Side-chain substitutions in a minibinder against a histidine kinase

The target was a histidine kinase from a Clostridiales bacterium, possibly a single domain of it.

Target sequence: MVKLDQKEVPLNFKELDLNEMLEGIIKRLLPLAKEKNIHIRYEKVKDITATVDEMKLTLAVANLVDNAIKYTPEGGEVEMKLDADHQNVFISVADTGIGIPDDEVARVFERFYRVDKTRDRETGGTGLGLSITHSTIMMHNGSIKVYSKEDEGTTILVRIPIRQNVS

Starting binder sequence: SNFPYKSPEEFERNFDGNYLQSEGNRELYLKREGDIVYIRFKSPEGVKEYKVSLEEAFDVIMRLLQ

The predicted pose of the binder on its target:
């Protein structure tokens, strides 16, 4: 009788400067990118703030950038963009990497996607990070798009509302 | 809709490779192989899969998303 659903952890929505969030993520991951001689490109276009859960959204976006660096061969590029309209914020992470294998694209958001233990391969075992990103974006009432072509790279576009709905 | 292409012509010109879109309780997966588009649509009602020509794909996708 005590089989209760896991208690949902409520999001902690607060106003956040999204340029500062992205710059912090880049600063933290820059050593990884430098190790692979990968150029990270980000240009602030305008001030953008939104009501989000800072910790969860930062983790979600950091996972995207970390994956982009991981799947991009030495000498490649990762481009990040931040934009907004009156209703939504758009965050884009694009890489010049190997792309997502065709048979993996439909599975990248699976919560229990298995990680290949033989991680001596360049592309093994990273689906779990996108499950966290997917969950966070859905909890922000957003959407996520993945564009991928083998050997050309991957672009992930996140859209979230600038404000969360009231009751 | 939140689909990135507005017309069949734009879709045919710009779509290549793989595309996955997730919003709410729905997922749309597209894979292009030449003039064939594979479509997988997941919703609370279940999973629907289609193998259609490139010319038909946009209309099928719009019906699924509407």
């Amino acid at each position: 009788m005590v089989k209760l659903d896991q208690k949902e952890v409520p999001l902690n929505f607060k106003e956040l400067d999204l340029n500062e969030m992205l710059e912090g993520i880049i600063k933290r991951l820059l050593p990884l990118a430098k190790e692979k001689n990968i150029h990270i490109r980000y240009e602030k276009v305008k001030d953008i703030t939104a009501t989000v859960d800072e910790m969860k959204l930062t983790l979600a976006v950091a996972n995207l950038v970390d994956n982009a660096i991981k799947y991009t061969p030495e000498g490649g590029e990762v481009e990040m963009k931040l934009d907004a309209d009156h209703q939504n914020v758009f965050i884009s992470v694009a890489d010049t990497g190997i792309g997502i294998p065709d048979d993996e694209v439909a599975r990248v958001f699976e919560r229990f996607y298995r990680v290949d233990k033989t991680r001596d391969r360049e592309t093994g075992g990273t689906g779990l990070g996108l499950s966290i990103t997917h969950s966070t974006i859905m909890m922000h009432n957003g959407s996520i798009k993945v564009y991928s072509k083998e050997d050309e790279g991957t672009t992930i576009l996140v859209r979230i509302p600038i404000r969360q709905n009231v009751s | 809709s939140n689909f990135p292409y507005k017309s069949p012509e734009e879709f045919e010109r710009n779509f290549d490779g793989n595309y996955l879109q997730s919003e709410g309780n729905r997922e749309l997966y597209l894979k292009r192989e030449g003039d064939i588009v594979y479509i997988r649509f997941k919703s609370p009602e279940g999973v629907k899969e289609y193998k259609v020509s490139l010319e038909e794909a946009f209309d099928v996708i719009m019906r699924l998303l509407q």

All structures and outcomes here were computed, so each verdict describes a predicted interface that no experiment has tested.

The first design carried Q21->R in the binder's first strand and scored far below the starting sequence. Q21 had rested against target K145, whereas the arginine variant could not be placed reliably. A positive charge beside that lysine may have been unfavorable, though the loss of glutamine itself could also have mattered.

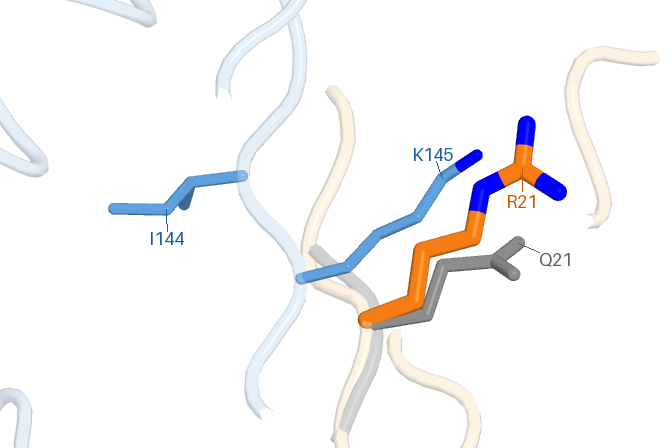
Q21->R beside target I144 and K145, with the old side chain gray, the new one orange and target residues blue. These views use one predicted model apiece and draw its polar contacts as dashes; the text follows the consensus of the predictions, so the two can differ.

L20->I, in the same strand, gave a better predicted binder and became the working design. Isoleucine kept leucine's contacts with target V105 and F109 and its backbone hydrogen bond to V146, and added packing against V146. Its beta-branched shape probably suited both the strand and this hydrophobic patch.

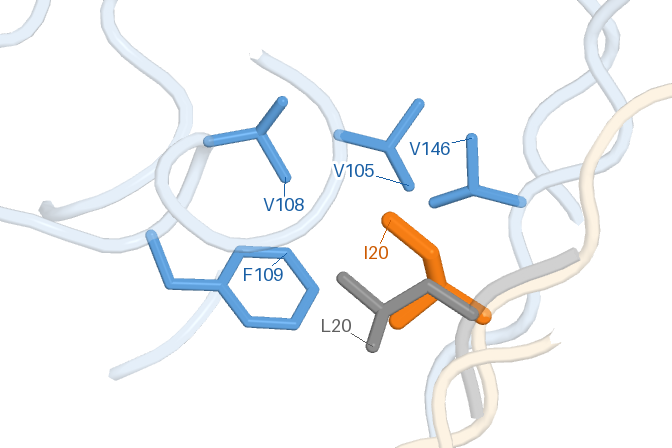
L20->I among target V105, V108, F109 and V146.

Next came N2->Q/D16->Q/E27->R, which fell far below the working design. Binder N2 had formed a backbone hydrogen bond with target K145, D16 had a salt bridge to target K149, and E27 had only grazed target F109 and H134. No dependable complex emerged. Neutralizing D16 would remove its charge pairing, but the three effects could not be separated.

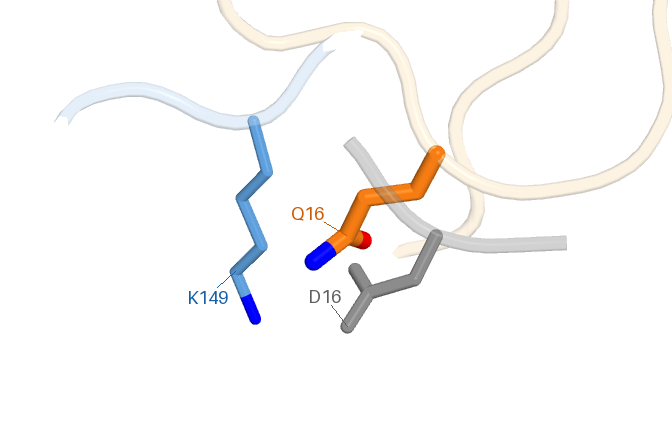
D16->Q overlaid on the earlier pose, beside target K149.

S22->A/E23->D/E27->Y produced a much poorer predicted binder, with no settled position on the target. Alanine lacks the hydroxyl with which S22 could hydrogen-bond to target H134, and aspartate may have been too short to keep the E23 salt bridge to target R159. Tyrosine also added bulk to the second strand, leaving several possible causes.

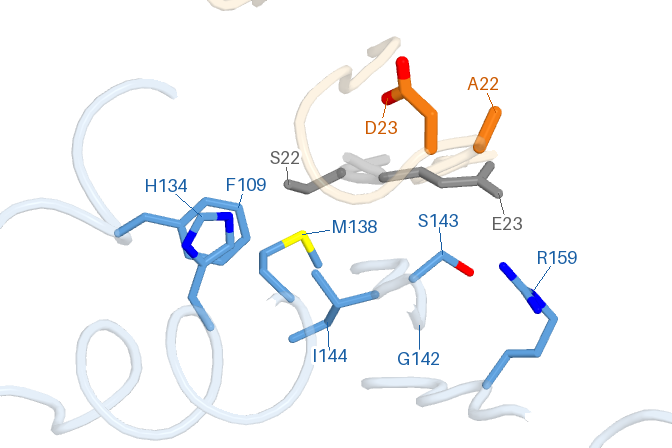
S22->A/E23->D overlaid on the earlier pose, near target F109, H134, S143 and R159.

With I20->V/E27->R, the design scored far below the working design, and its placement was uncertain. Valine is one carbon smaller than isoleucine and might have covered target V105, F109 and V146 less fully. The charge reversal at binder position 27 could equally have been responsible.

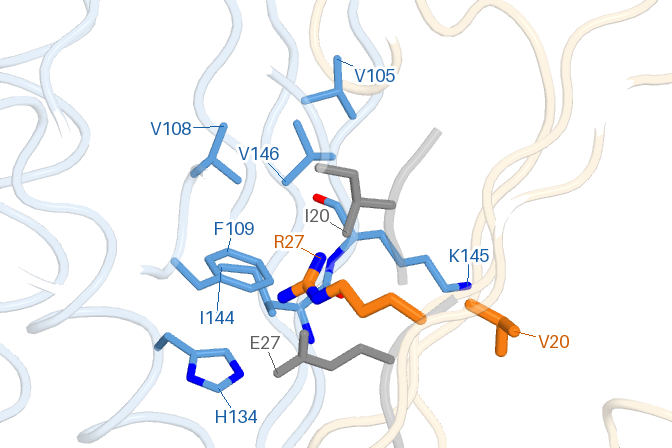
I20->V/E27->R overlaid on the earlier pose, near target V105, F109, H134 and V146.

S22->F scored about level with the working design and was not kept. Phenylalanine preserved the backbone hydrogen bond to target I144 and lay against H134, M138 and I144. However, the hydrogen bond to H134 disappeared, and binder positions 20 and 22 both lost their packing on target F109. The gains and losses may have cancelled.

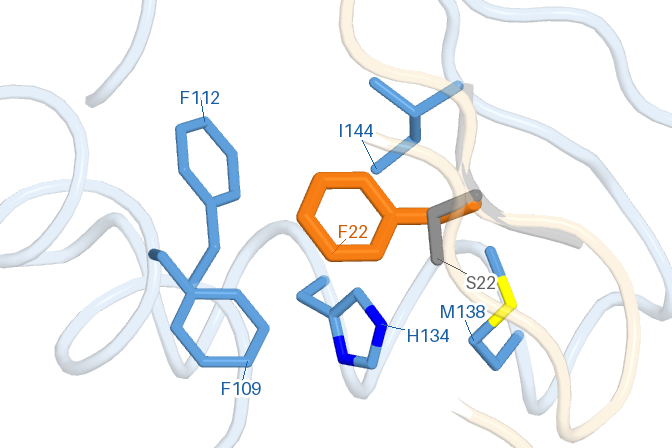
S22->F with target F109, F112, H134, M138 and I144.

Leucine at the same position, S22->L, made a poorer predicted binder. The modelled binder adopted a different pose, in which L22 met target M55, T58 and L59 in place of serine's partners F109, H134 and I144. The result therefore said little about how leucine would fit the original site.

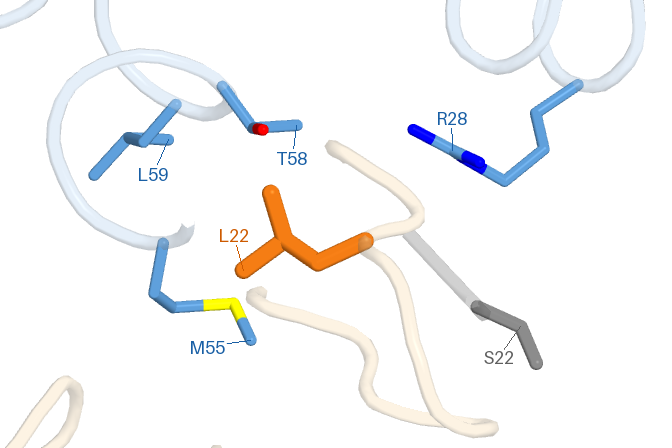
S22->L near target M55, T58 and L59, with the old binder overlaid on the new pose.

The design with Q21->L landed far below the working design and had no convincing binding mode. Q21 had by then only brushed target I144 and K145, so its contacts did not explain the loss. Since leucine and arginine both fared badly, charge repulsion alone could not account for the preference for glutamine.

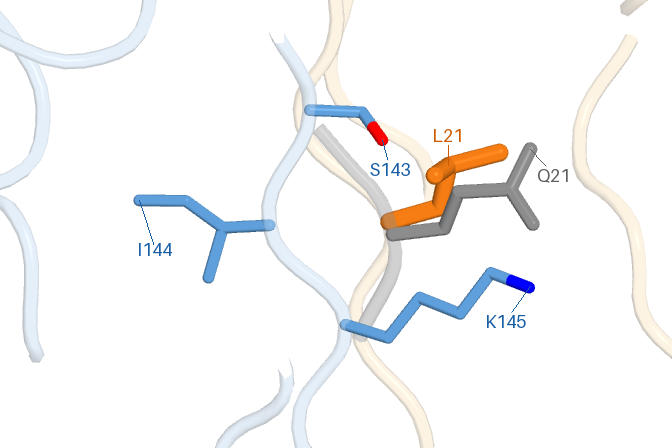
Q21->L alongside target S143, I144 and K145.

N18->T/I20->D was a much poorer predicted binder. N18 had hydrogen-bonded to target D102, touched V105 and paired with the backbone of S148, while I20 had occupied the hydrophobic patch. The variant yielded no trustworthy complex. Burying a carboxylate among target V105, F109 and V146 was probably costly, although threonine may have contributed.

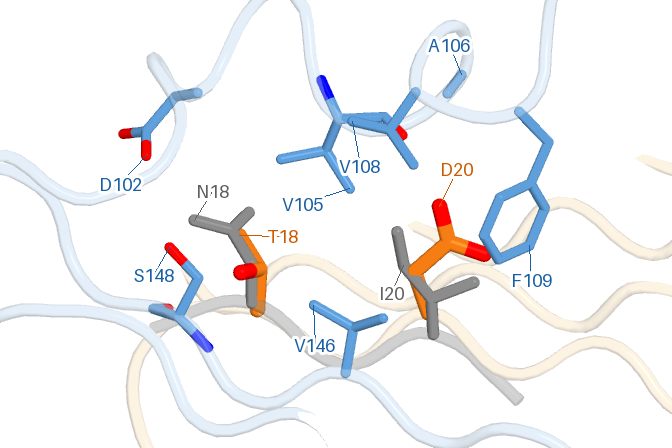
N18->T/I20->D overlaid on the earlier pose, near target D102, V105, F109, V146 and S148.

Combining E23->V/K42->P put the design far below the working design and left its position unresolved. Valine could not reproduce the E23 salt bridge to target R159. K42 had scarcely reached target A106, but proline lacks a backbone amide hydrogen and may have disrupted the binder's third strand.

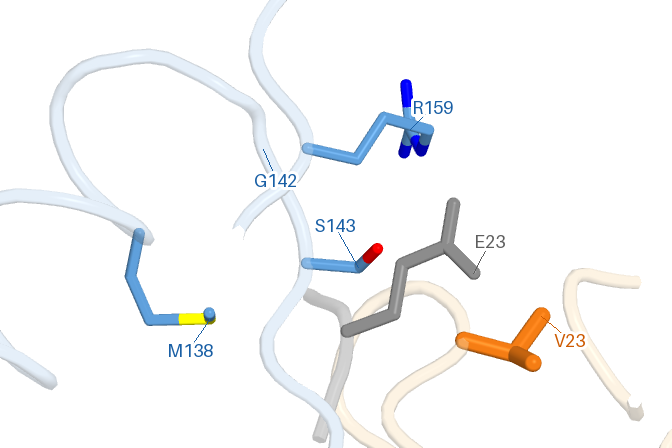
E23->V overlaid on the earlier pose, near target M138, G142, S143 and R159.

N2->D, in the binder's N-terminal loop, scored above the working design and was carried forward alongside I20. Aspartate retained the backbone hydrogen bond to target K145, packed against that lysine, and formed salt bridges with both K145 and R159. The likely benefit was a complementary charge with almost no change in size.

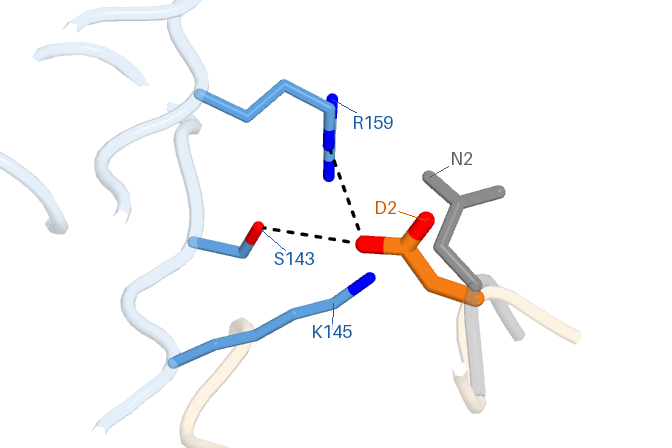
N2->D next to target S143, K145 and R159.

N18->V/S22->L gave a much poorer predicted binder that could not be positioned with confidence. The pair removed polar side chains from both ends of the first strand's contact stretch, where N18 had hydrogen-bonded to target D102 and S22 to target H134. Leucine had already been unfavorable alone, so valine's share was unclear.

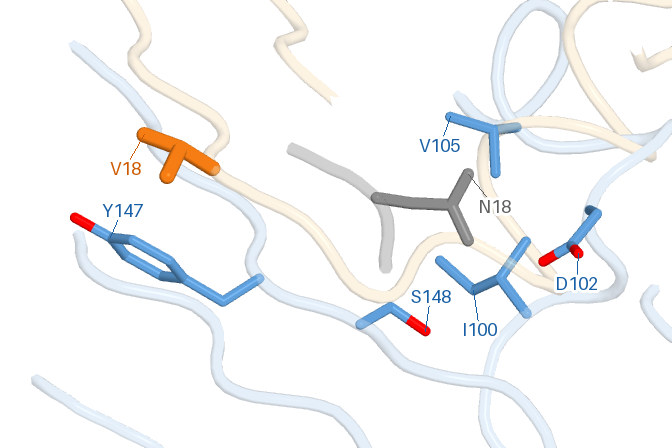
N18->V overlaid on the earlier pose, near target I100, D102, V105 and S148.

E12->K/N18->V scored above the working design, and both substitutions were kept. V18 gave up the hydrogen bond to target D102 but still touched V105 and S148 and paired with the S148 backbone. Position 12, in the binder's first helix, had no lasting target contact before or after. Valine's preference for strands or the altered helix charge may have helped, but the contacts did not explain the gain.

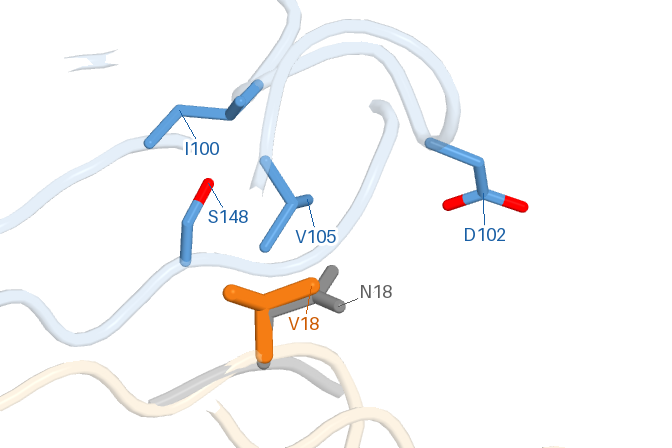
N18->V with target I100, D102, V105 and S148.

The design bearing D2->S/P4->K/V18->F dropped far below the working design, and no reliable arrangement was found. Serine could not maintain the D2 salt bridges to target K145 and R159, and lysine replaced a proline that had leaned on target Y147. Phenylalanine may also have been too large for valine's place by target V105 and S148.

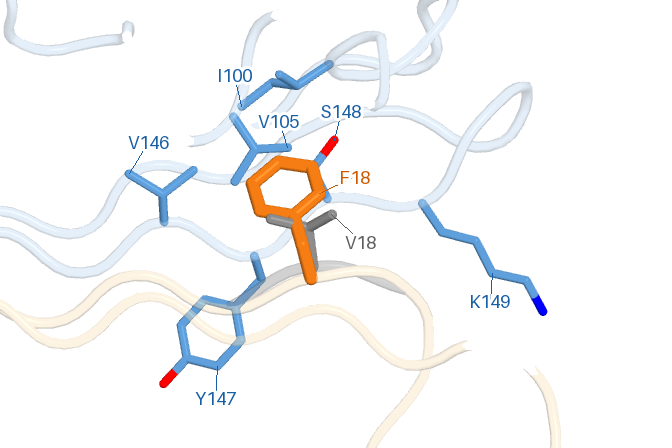
V18->F overlaid on the earlier pose, near target I100, V105, Y147 and S148.

S22->L/E23->F/P44->K was a better predicted binder and became the working design. L22 packed against target H134 and I144 and kept the backbone bond to I144, giving up serine's hydrogen bond to H134 and contact with F109. F23 lost the salt bridge to target R159 and only skimmed M138, G142 and S143. Binder loop position 44 made no persistent contact as either residue.

Elsewhere, binder Q21 settled against target K145, and binder K31 gained a salt bridge to target D102 and a hydrogen bond to the D103 backbone. Binder I20 lost its packing on target F109, as did Y29 on target V105. This wider adjustment may have underlain the gain, which could not be assigned to one substitution. Given its earlier results, L22 apparently depended on the surrounding sequence.

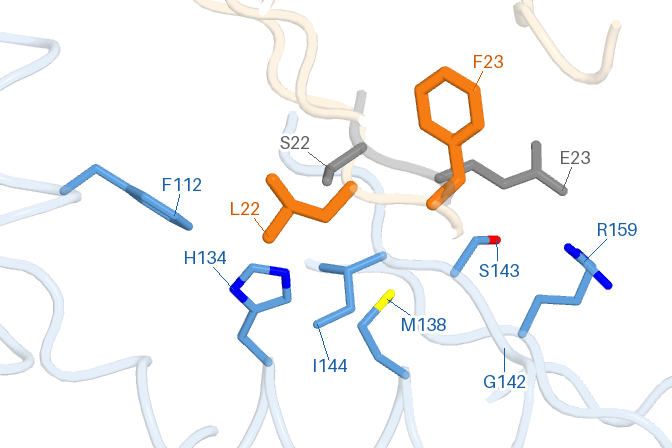
S22->L/E23->F near target H134, M138, G142, S143, I144 and R159.

I20->F scored far below the working design. Isoleucine had been lying against target F112 and V146. Phenylalanine kept the packing and backbone bond with V146 but exchanged F112 for V105, A106 and F109. Binder V18 and Y29 gained contacts around target D102, yet Y29 left target F109, and K31 lost its contacts with target D103 and V105. The larger ring probably pushed its neighbors into a less favorable fit.

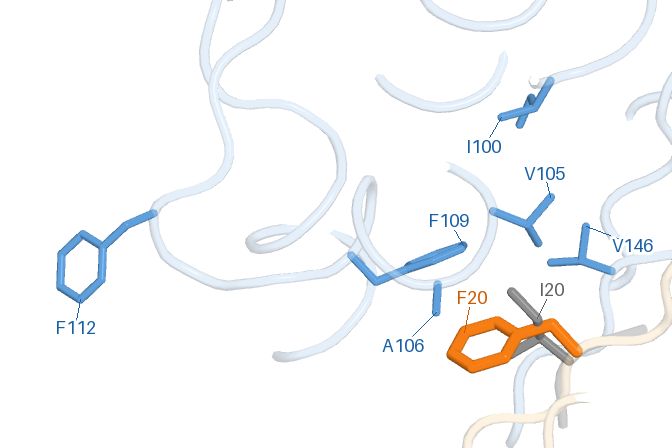
I20->F among target V105, A106, F109, F112 and V146.

E27->R on its own made a much poorer predicted binder, with no well-defined complex. E27 had been hydrogen-bonded to target Y113, and arginine is longer, oppositely charged and unsuited to accepting that bond. The same substitution may have hurt the earlier combinations containing it, although E27 then had little target contact, so the lost bond was probably not the whole explanation.

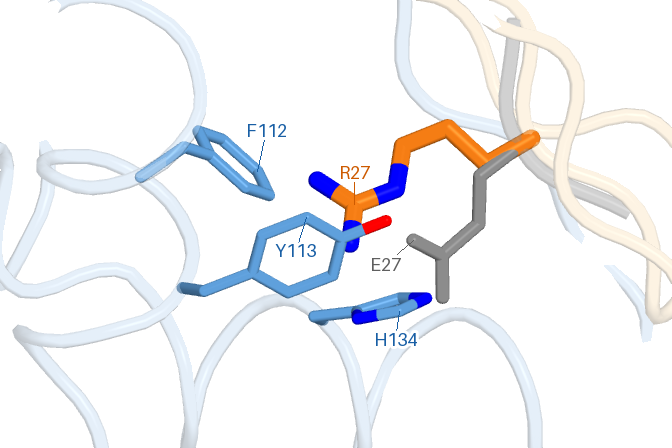
E27->R overlaid on the earlier pose, near target F112, Y113 and H134.

The best design overall carried N2->D/E12->K/N18->V/L20->I/S22->L/E23->F/P44->K. It scored far above the starting sequence, and its interface was predicted with confidence.

Final binder sequence: SDFPYKSPEEFKRNFDGVYIQLFGNRELYLKREGDIVYIRFKSKEGVKEYKVSLEEAFDVIMRLLQ

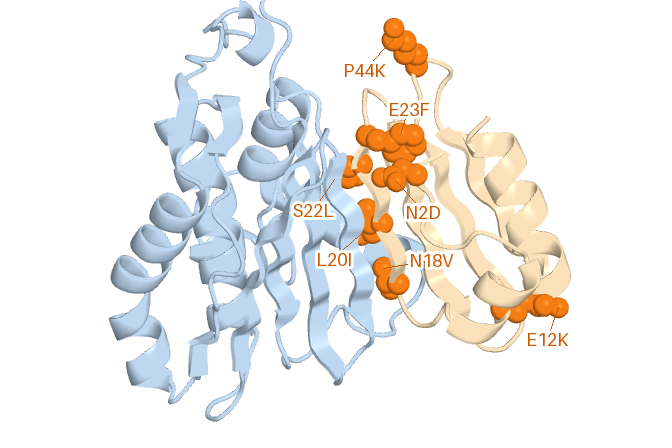
The final complex, with the target pale blue, the binder pale orange and side chains that differ from the start as orange spheres.

The predictions favored a binder strand whose positions 18, 20 and 22 paired with the backbone of target S148, V146 and I144. Position 20 did best with isoleucine, which finished against target F112 and V146. Position 18 accommodated valine beside target I100, while position 22 accepted serine or phenylalanine, and leucine only in the final combination. Between them, Q21 was preferred beside target K145, and the unvaried Y19 covered target K145 and Y147.

Around that strand, the models favored an acidic residue at position 2 for target K145 and glutamate at 27 for target Y113. The best design also kept P4 on target Y147, D16 paired with target K149, Y29 on target F109 and Y113, K31 paired with target D102, and Y38 on target V105, though none of these was tested alone. Salt bridges to target R159 were dispensable in that design. The clearest things to avoid for predicted binding were phenylalanine at 20, arginine or leucine at 21, and arginine at 27. Aspartate at 20, phenylalanine at 18 and proline in the third strand were also suspect, but were seen only in combinations.